# Redesigning a minibinder against holo-[acyl-carrier-protein] synthase

The target is holo-[acyl-carrier-protein] synthase from Jannaschia sp., or possibly one domain of it: MILGIGTDLANIERIEGTLERFGDRFRNRVFTDREQARAERMPEPAAVYAKRWAAKEACSKALGTGLRMGIAWKDMSVRNLRTGQPVMEVTGWARERLDQMTPDGYGAVIHVTLTDDHPWAQAMVVIEALTPEEAELRPDLGPAARRTMS

The starting binder has 94 residues: HITPEELERMVREAAKKDLEDFVKEYFEKGGDIGELEKAVEEDVEFGIFMARISFRELKEVQPEDPEGLEELFEELLEEKFEEKAEEIRREYLQ

Structure prediction before any mutation:
């Protein structure tokens, strides 16, 4: 069953301006070390940051609470598999909220997709609940998606 | 349907966490106590910027603002961040 859905559109140029204005304060407030390492390896780091930003905003909308006054940004982290597929990992407040919204006997799976077409970065998040039996019948679920299951 | 009381608590908690985390990290990285007052003022500016982003997202979940919570939010930002900054200055510069 679908527990939640969220989308967000971020302006890469606005993110770049924020990075120029606040530097490490912004990077360290919003992005995990892993996310920063990935962005800084890329030719256009601002586009990577903007996609992660959009993903976190989309995820907070899918959780149905929005972001709490700058406290929970790092509770959501985007990681890429070897295939390049993005995975949303949640901890702390985001994990607690995910557990609250997941019915007993179900595990939650977070699906995330990212794209950009300068100056726009976009993310979409879908939160799906599955029983263990349903998850076993889903060949499309990889190990990383199963790790978000409770 | 955030209430004015809930908004005040959220802004107070945001100011507290922002400035306490900033000061802790400042000294852990060898920050100079003689530069702390300026550094705190700059972090207040950043903390307010981040809080505005979070409030914008909160408004997307509650698109109507029948009681003028946006105006109250801006007043609370200035008040709570300055109160915490003064508390920090008293603790470290007195």
């Amino acid at each position: 069953m679908i527990l939640g859905i969220g989308t967000d559109l971020a302006n890469i140029e606005r993110i770049e301006g924020t990075l120029e204005r606040f530097g490490d304060r912004f990077r360290n407030r919003v992005f995990t070390d892993r996310e920063q390492a990935r962005a800084e390896r890329m030719p256009e780091p601002a586009a990577v940051y903007a996609k992660r930003w959009a993903a976190k905003e989309a995820c907070s909308k899918a959780l149905g609470t929005g972001l709490r006054m700058g406290i929970a940004w790092k509770d959501m982290s985007v990681r890429n598999l070897r295939t390049g597929q993005p995975v949303m990992e949640v901890t702390g407040w985001a994990r607690e909220r995910l557990d609250q919204m997941t019915p007993d006997g179900y595990g939650a799976v977070i699906h995330v997709t990212l794209t950009d077409d300068h100056p726009w970065a976009q993310a979409m998040v879908v939160i799906e609940a599955l029983t263990p039996e349903e998850a076993e019948l889903r060949p499309d679920l990889g190990p990383a998606a199963r790790r978000t299951m409770s | 349907h955030i209430t004015p009381e809930e908004l005040e608590r959220m802004v107070r908690e945001a100011a507290k966490k922002d400035l306490e985390d900033f000061v802790k990290e400042y000294f852990e990285k060898g920050g100079d106590i003689g530069e702390l007052e300026k550094a705190v003022e700059e972090d207040v500016e950043f903390g307010i910027f981040m809080a505005r982003i979070s409030f914008r997202e909160l408004k997307e979940v509650q698109p109507e603002d029948p009681e003028g919570l946006e105006e109250l939010f801006e007043e609370l930002l200035e008040e709570k961040f300055e109160e915490k900054a003064e508390e920090i200055r008293r603790e470290y510069l007195q």

The target's site combines helices, bearing aromatic F22, F26, W53 and W73 and basic R21, R25, R29 and K61, with a loop that includes G64 through R68. The binder meets it mainly with its second helix.

All structures here are computed, and every verdict on binding comes from a prediction about the interface, not from measurement. Each mutant is made from the best design so far and compared with it. Residues belong to the binder unless marked as the target's.

## M10L/F22Y

M10L/F22Y is predicted to be harmless, with no clear gain, and is not kept. The Y22 hydroxyl allows a hydrogen bond to target R25, while the shorter L10 loses most of the contact with target M69. The effects may cancel, or both may be small.

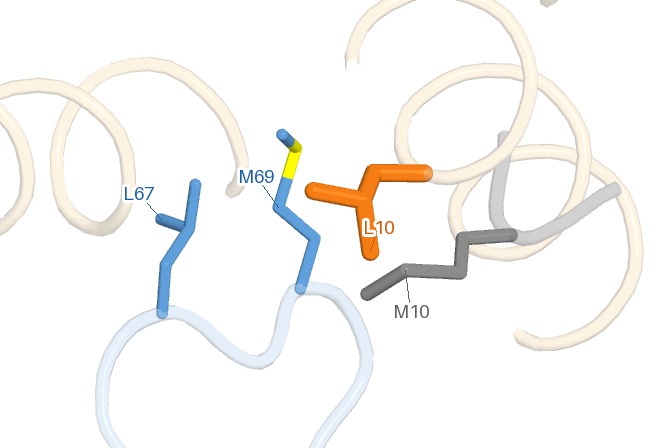
M10L near target L67 and M69, with the old side chain gray, the new one orange and target residues blue. These views use one predicted model apiece and draw its polar contacts as dashes; only those that persist from model to model count as bonds in the text.

## E57L/Q62F

E57L/Q62F brings a predicted gain, and both changes are carried forward. Binder E57 hydrogen-bonds to target S60 but sits near the like charge of target E57. Leucine instead rests against target K61 and G66, probably relieving repulsion. F62 reaches target T65 and R68, where glutamine has no lasting contact, and E6 gains a salt bridge to target R68. Either change could account for the benefit.

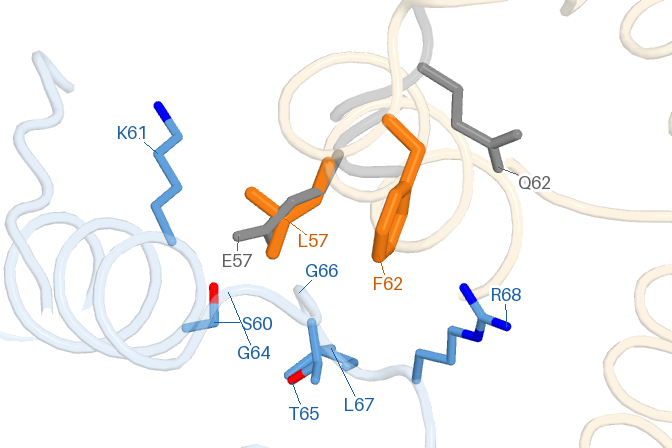
E57L/Q62F with target K61, T65, G66 and R68.

## I2R/F49Y

With I2R/F49Y, predicted affinity decreases. Y49 stays against target T18 and F22 and adds a hydrogen bond to that threonine, while position 2 loses a faint contact with target R68. Elsewhere, the E6 salt bridge and some packing against target K61 disappear, which may outweigh the new bond.

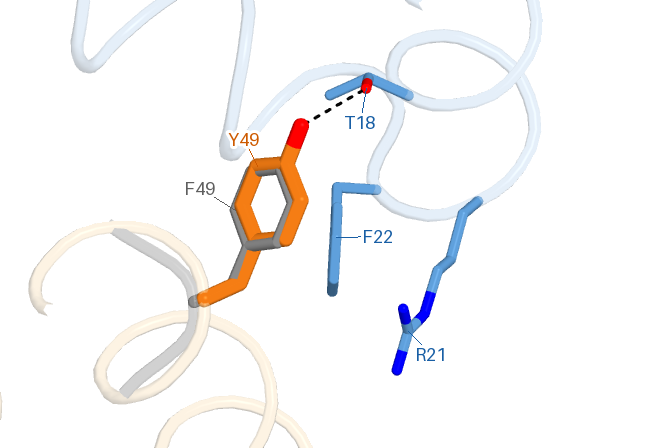
F49Y with target T18, R21 and F22.

## E6D/D18P/F46I/F62R

E6D/D18P/F46I/F62R is predicted to be severely damaging, and the complex cannot be modelled reliably. The original residues form salt bridges to target R68 and R29 and pack at both ends of the site. Proline may distort the first helix, and R62 may repel target R68, but no single cause can be isolated.

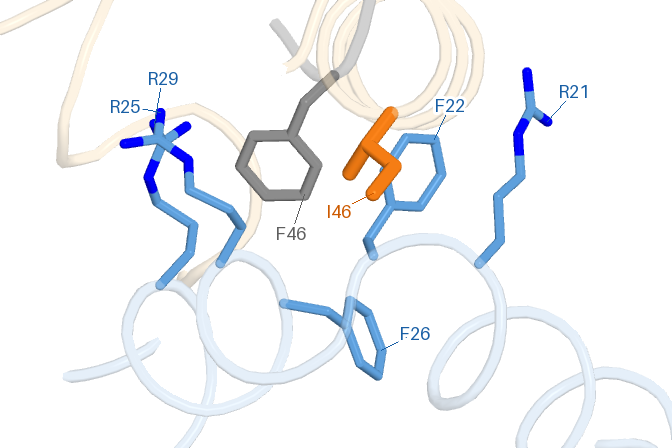
F46I laid onto the earlier design's pose, near target F22, R25, F26 and R29.

## F22A/D43S/F62Q/L77A

F22A/D43S/F62Q/L77A gives a large predicted loss and no dependable binding geometry. It removes the F62 ring from target T65 and R68. Binder F22, D43 and L77 have little or no target contact, so shrinking F22 and L77 may instead weaken the binder's own core.

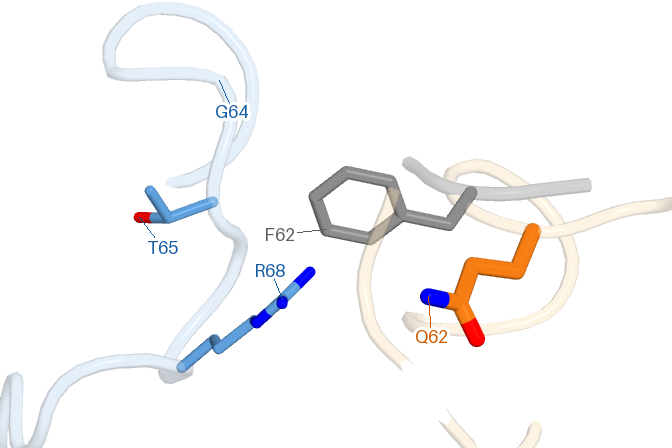
F62Q laid onto the earlier design's pose, near target G64, T65 and R68.

## L57K/L58F

L57K/L58F is predicted to be harmful. Position 57 leaves target K61 and G66 for target E57 and W73, without forming a salt bridge. Position 58 gives up target R68 and only grazes target L67. New contacts with target M69 apparently do not compensate.

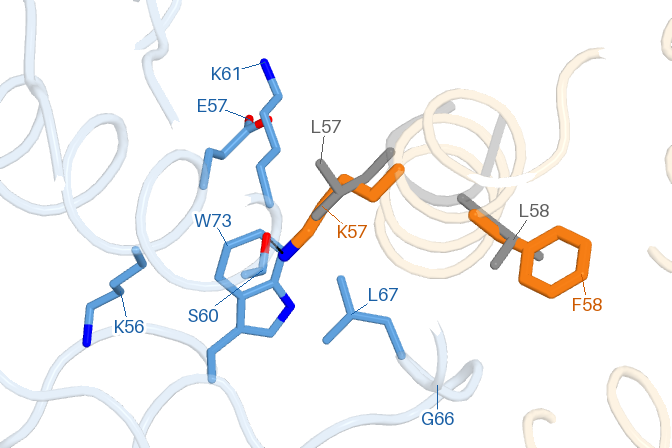
L57K/L58F with target E57, K61, G66, L67 and W73.

## A39E/D43A

A39E/D43A is predicted to be advantageous and becomes the best design so far. E39 forms a salt bridge with target R25, which A39 does not reach. Position 43 only brushes that arginine before and after, though removing its charge may make the nearby glutamate easier to accommodate.

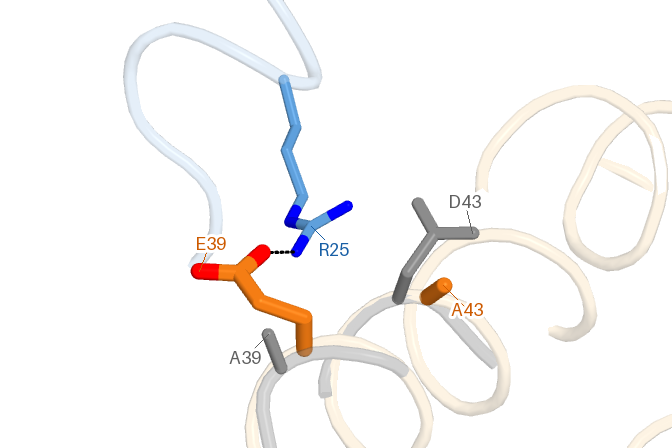
A39E/D43A beside target R25.

## F22I/L57M

For F22I/L57M, the result is a predicted loss. Position 22 remains at the fringe of target R25. M57 keeps leucine's contacts with target E57 and L67 but trades target K61 and G66 for target W73. This suggests that shape matters here as well as hydrophobicity, although F22I may contribute.

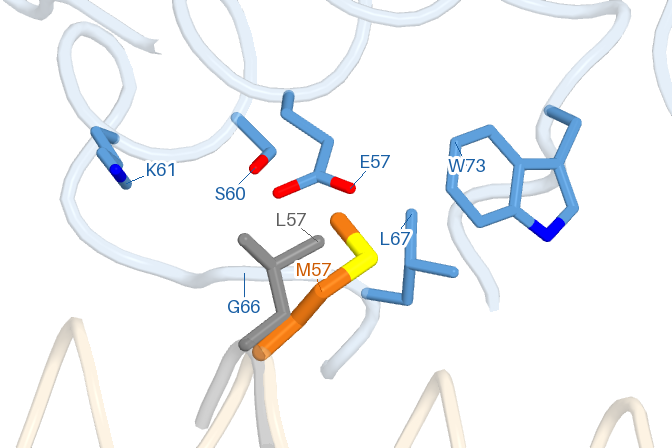
L57M with target E57, K61, G66, L67 and W73.

## V11I/E39A

V11I/E39A lowers predicted affinity. Alanine removes the salt bridge to target R25, while neither residue at position 11 holds a target contact. The binder also exchanges contacts with target R68 for target M69. The result supports a role for E39, though V11I could act indirectly.

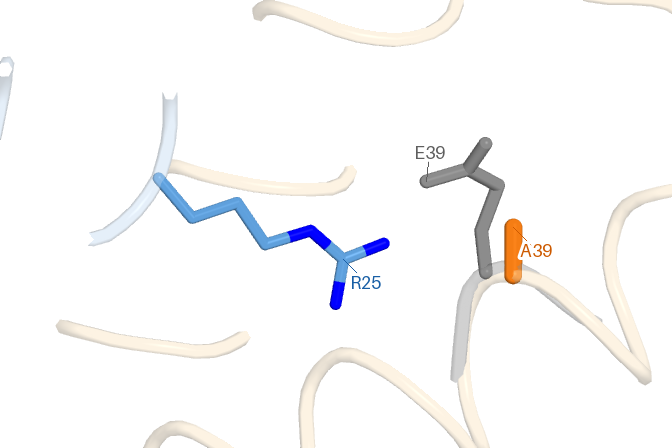
E39A beside target R25.

## D18I/E39K/I53R/L58Y

D18I/E39K/I53R/L58Y is predicted to be very harmful. Positions 18 and 39 lose their salt bridges to target R29 and R25, and K39 brings a like charge toward the latter. Y58 lacks leucine's contact with target R68. R53 pairs with target E57 and I18 meets target I71, but these additions seem insufficient.

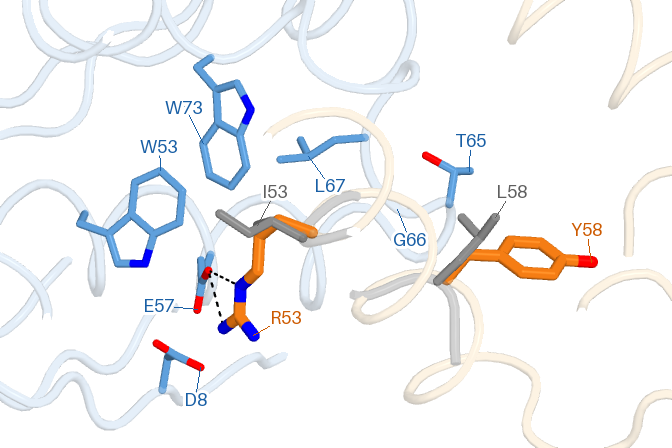
I53R/L58Y with target W53, E57, T65 and W73.

## A43D/F46L

The A43D/F46L mutant shows a predicted loss that its contacts do not readily explain. D43 gains a salt bridge to target R29, and L46 still touches target F22, R25, F26 and R29. Perhaps leucine fills this surface less well than an aromatic ring, or D43 crowds the binder's neighboring acids.

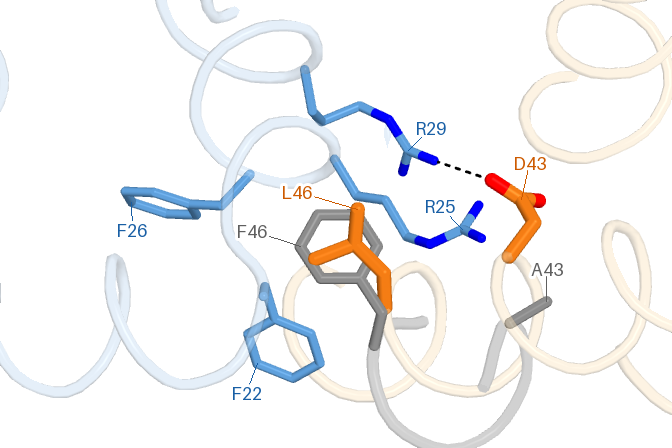
A43D/F46L with target F22, R25, F26 and R29.

## I53T/S54E/D65E/P66F

With I53T/S54E/D65E/P66F, predicted affinity increases, and all four changes are kept. The smaller T53 retains target W53 but releases target W73. E54 hydrogen-bonds to target W73 and lies against target L67, which serine scarcely reaches.

In the binder's loop, previously unengaged positions now meet target R68: E65 supplies a salt bridge as that from E6 is lost, and F66 adds packing. An acid and an aromatic ring suit arginine's flat, charged end, but the credit belongs to the whole set.

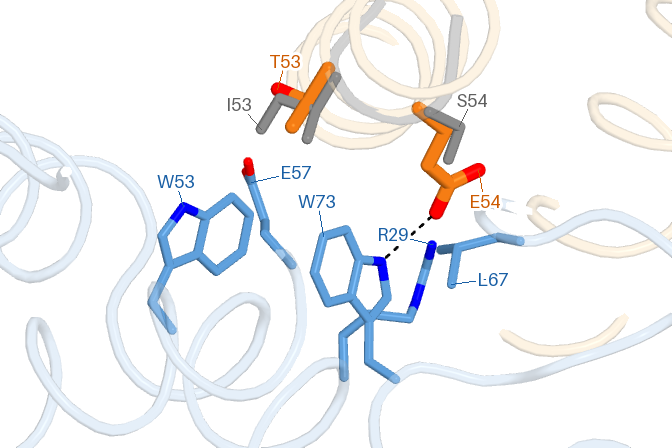
I53T/S54E with target W53, L67 and W73.

## F46R/L57P

F46R/L57P causes a steep predicted loss, leaving the binder's placement uncertain. Arginine puts a positive charge where F46 lies against target R25 and R29. Proline replaces the leucine facing target K61 and G66 and probably disrupts the main binding helix.

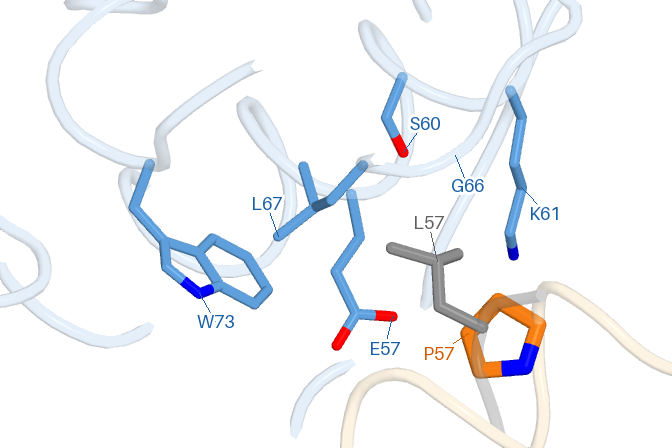
L57P laid onto the earlier design's pose, near target E57, K61 and G66.

## D18E/F62Y

D18E/F62Y is predicted to be tolerated but offers no clear advantage, so it is not adopted. E18 preserves the salt bridge to target R29. Y62 keeps the ring against target T65 and R68 and adds a hydrogen bond to the backbone of target G64. Both changes appear to conserve the chemistry that matters.

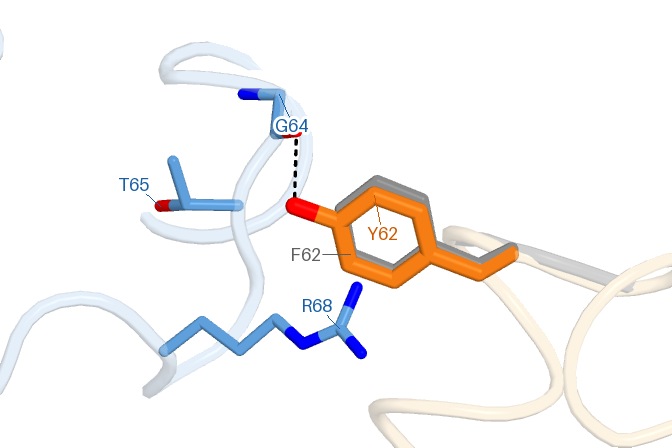
F62Y with target G64, T65 and R68.

## D18W/E45Y

D18W/E45Y is predicted to be damaging. The salt bridges to target R29 and R21 vanish: W18 leans on target R29 and W73, while Y45 only skims target R21 and F22. The binder shifts, and E42 also loses its pairing with target R25. Aromatic bulk seems a poor substitute for these charges.

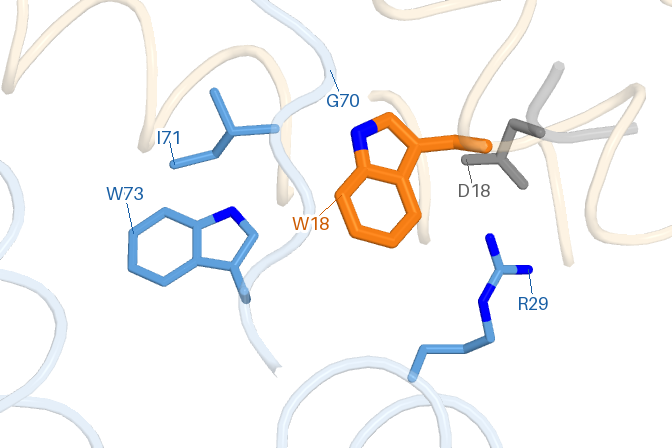
D18W with target R29, I71 and W73.

## E39A/A43R

With E39A/A43R, predicted affinity decreases sharply, and no trustworthy complex emerges. The acid pairing with target R25 is removed, and a positive side chain replaces the alanine at that arginine's edge. Attraction probably gives way to repulsion.

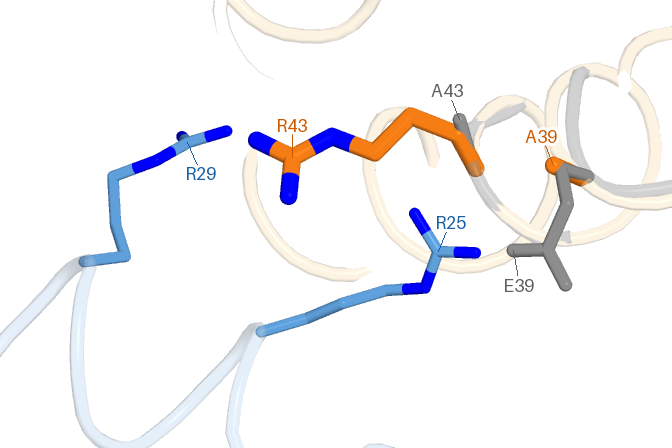
E39A/A43R laid onto the earlier design's pose, near target R25 and R29.

## E42W/A43Q/L57R/L58D

E42W/A43Q/L57R/L58D produces a predicted loss despite new polar contacts. Q43 hydrogen-bonds to target R25, R57 pairs with target E57, and D58 bonds to the backbone of target L67 and R68. However, W42 offers only packing in place of a salt bridge to target R25, and the leucine contacts with target K61, G66 and R68 are gone. The new bonds may not repay the cost of stripping water from charged groups.

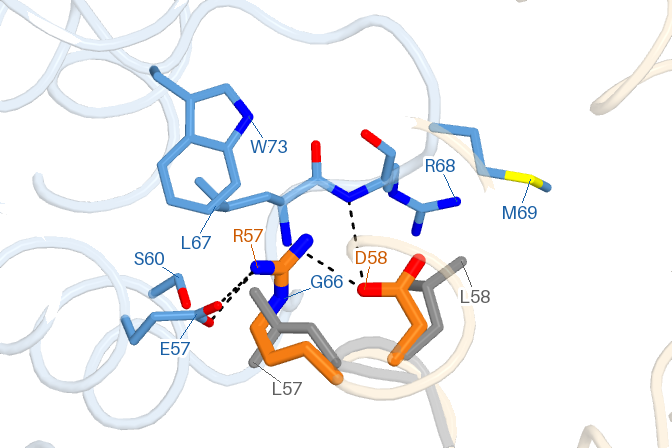
L57R/L58D with target E57, G66, L67 and R68.

## The final design and what the target favors

The best design overall carries A39E/D43A/I53T/S54E/E57L/Q62F/D65E/P66F. Its interface is modelled with confidence, and its predicted gain over the start is large.

Final sequence: HITPEELERMVREAAKKDLEDFVKEYFEKGGDIGELEKEVEEAVEFGIFMARTEFRLLKEVFPEEFEGLEELFEELLEEKFEEKAEEIRREYLQ

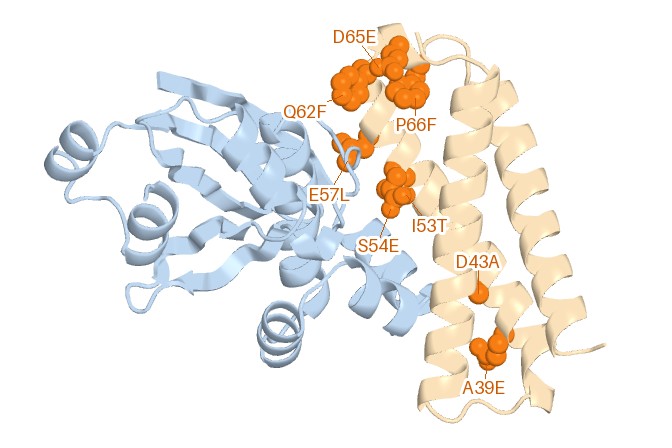
The final complex, with the target pale blue, the binder pale orange and side chains that differ from the start as orange spheres.

The predictions favor acids facing the target's helical arginines: D or E at 18 for target R29, E39 and E42 for target R25, and E45 for target R21. Beside them, hydrophobic F46, F49 and M50 cover the target's aromatic patch, with T53 against target W53 and E54 bonding to target W73.

Farther along, R56 and E60 pair with target E57 and K61. Here the predictions favor leucines at 57 and 58, F or Y at 62, and an acid and a ring at 65 and 66 around target R68.

They disfavor removing the acids that face target R21, R25 and R29, adding positive charge near those arginines, replacing F46 or L57, and putting proline in the helices. Because every mutant combines changes, these preferences at single positions remain inferences.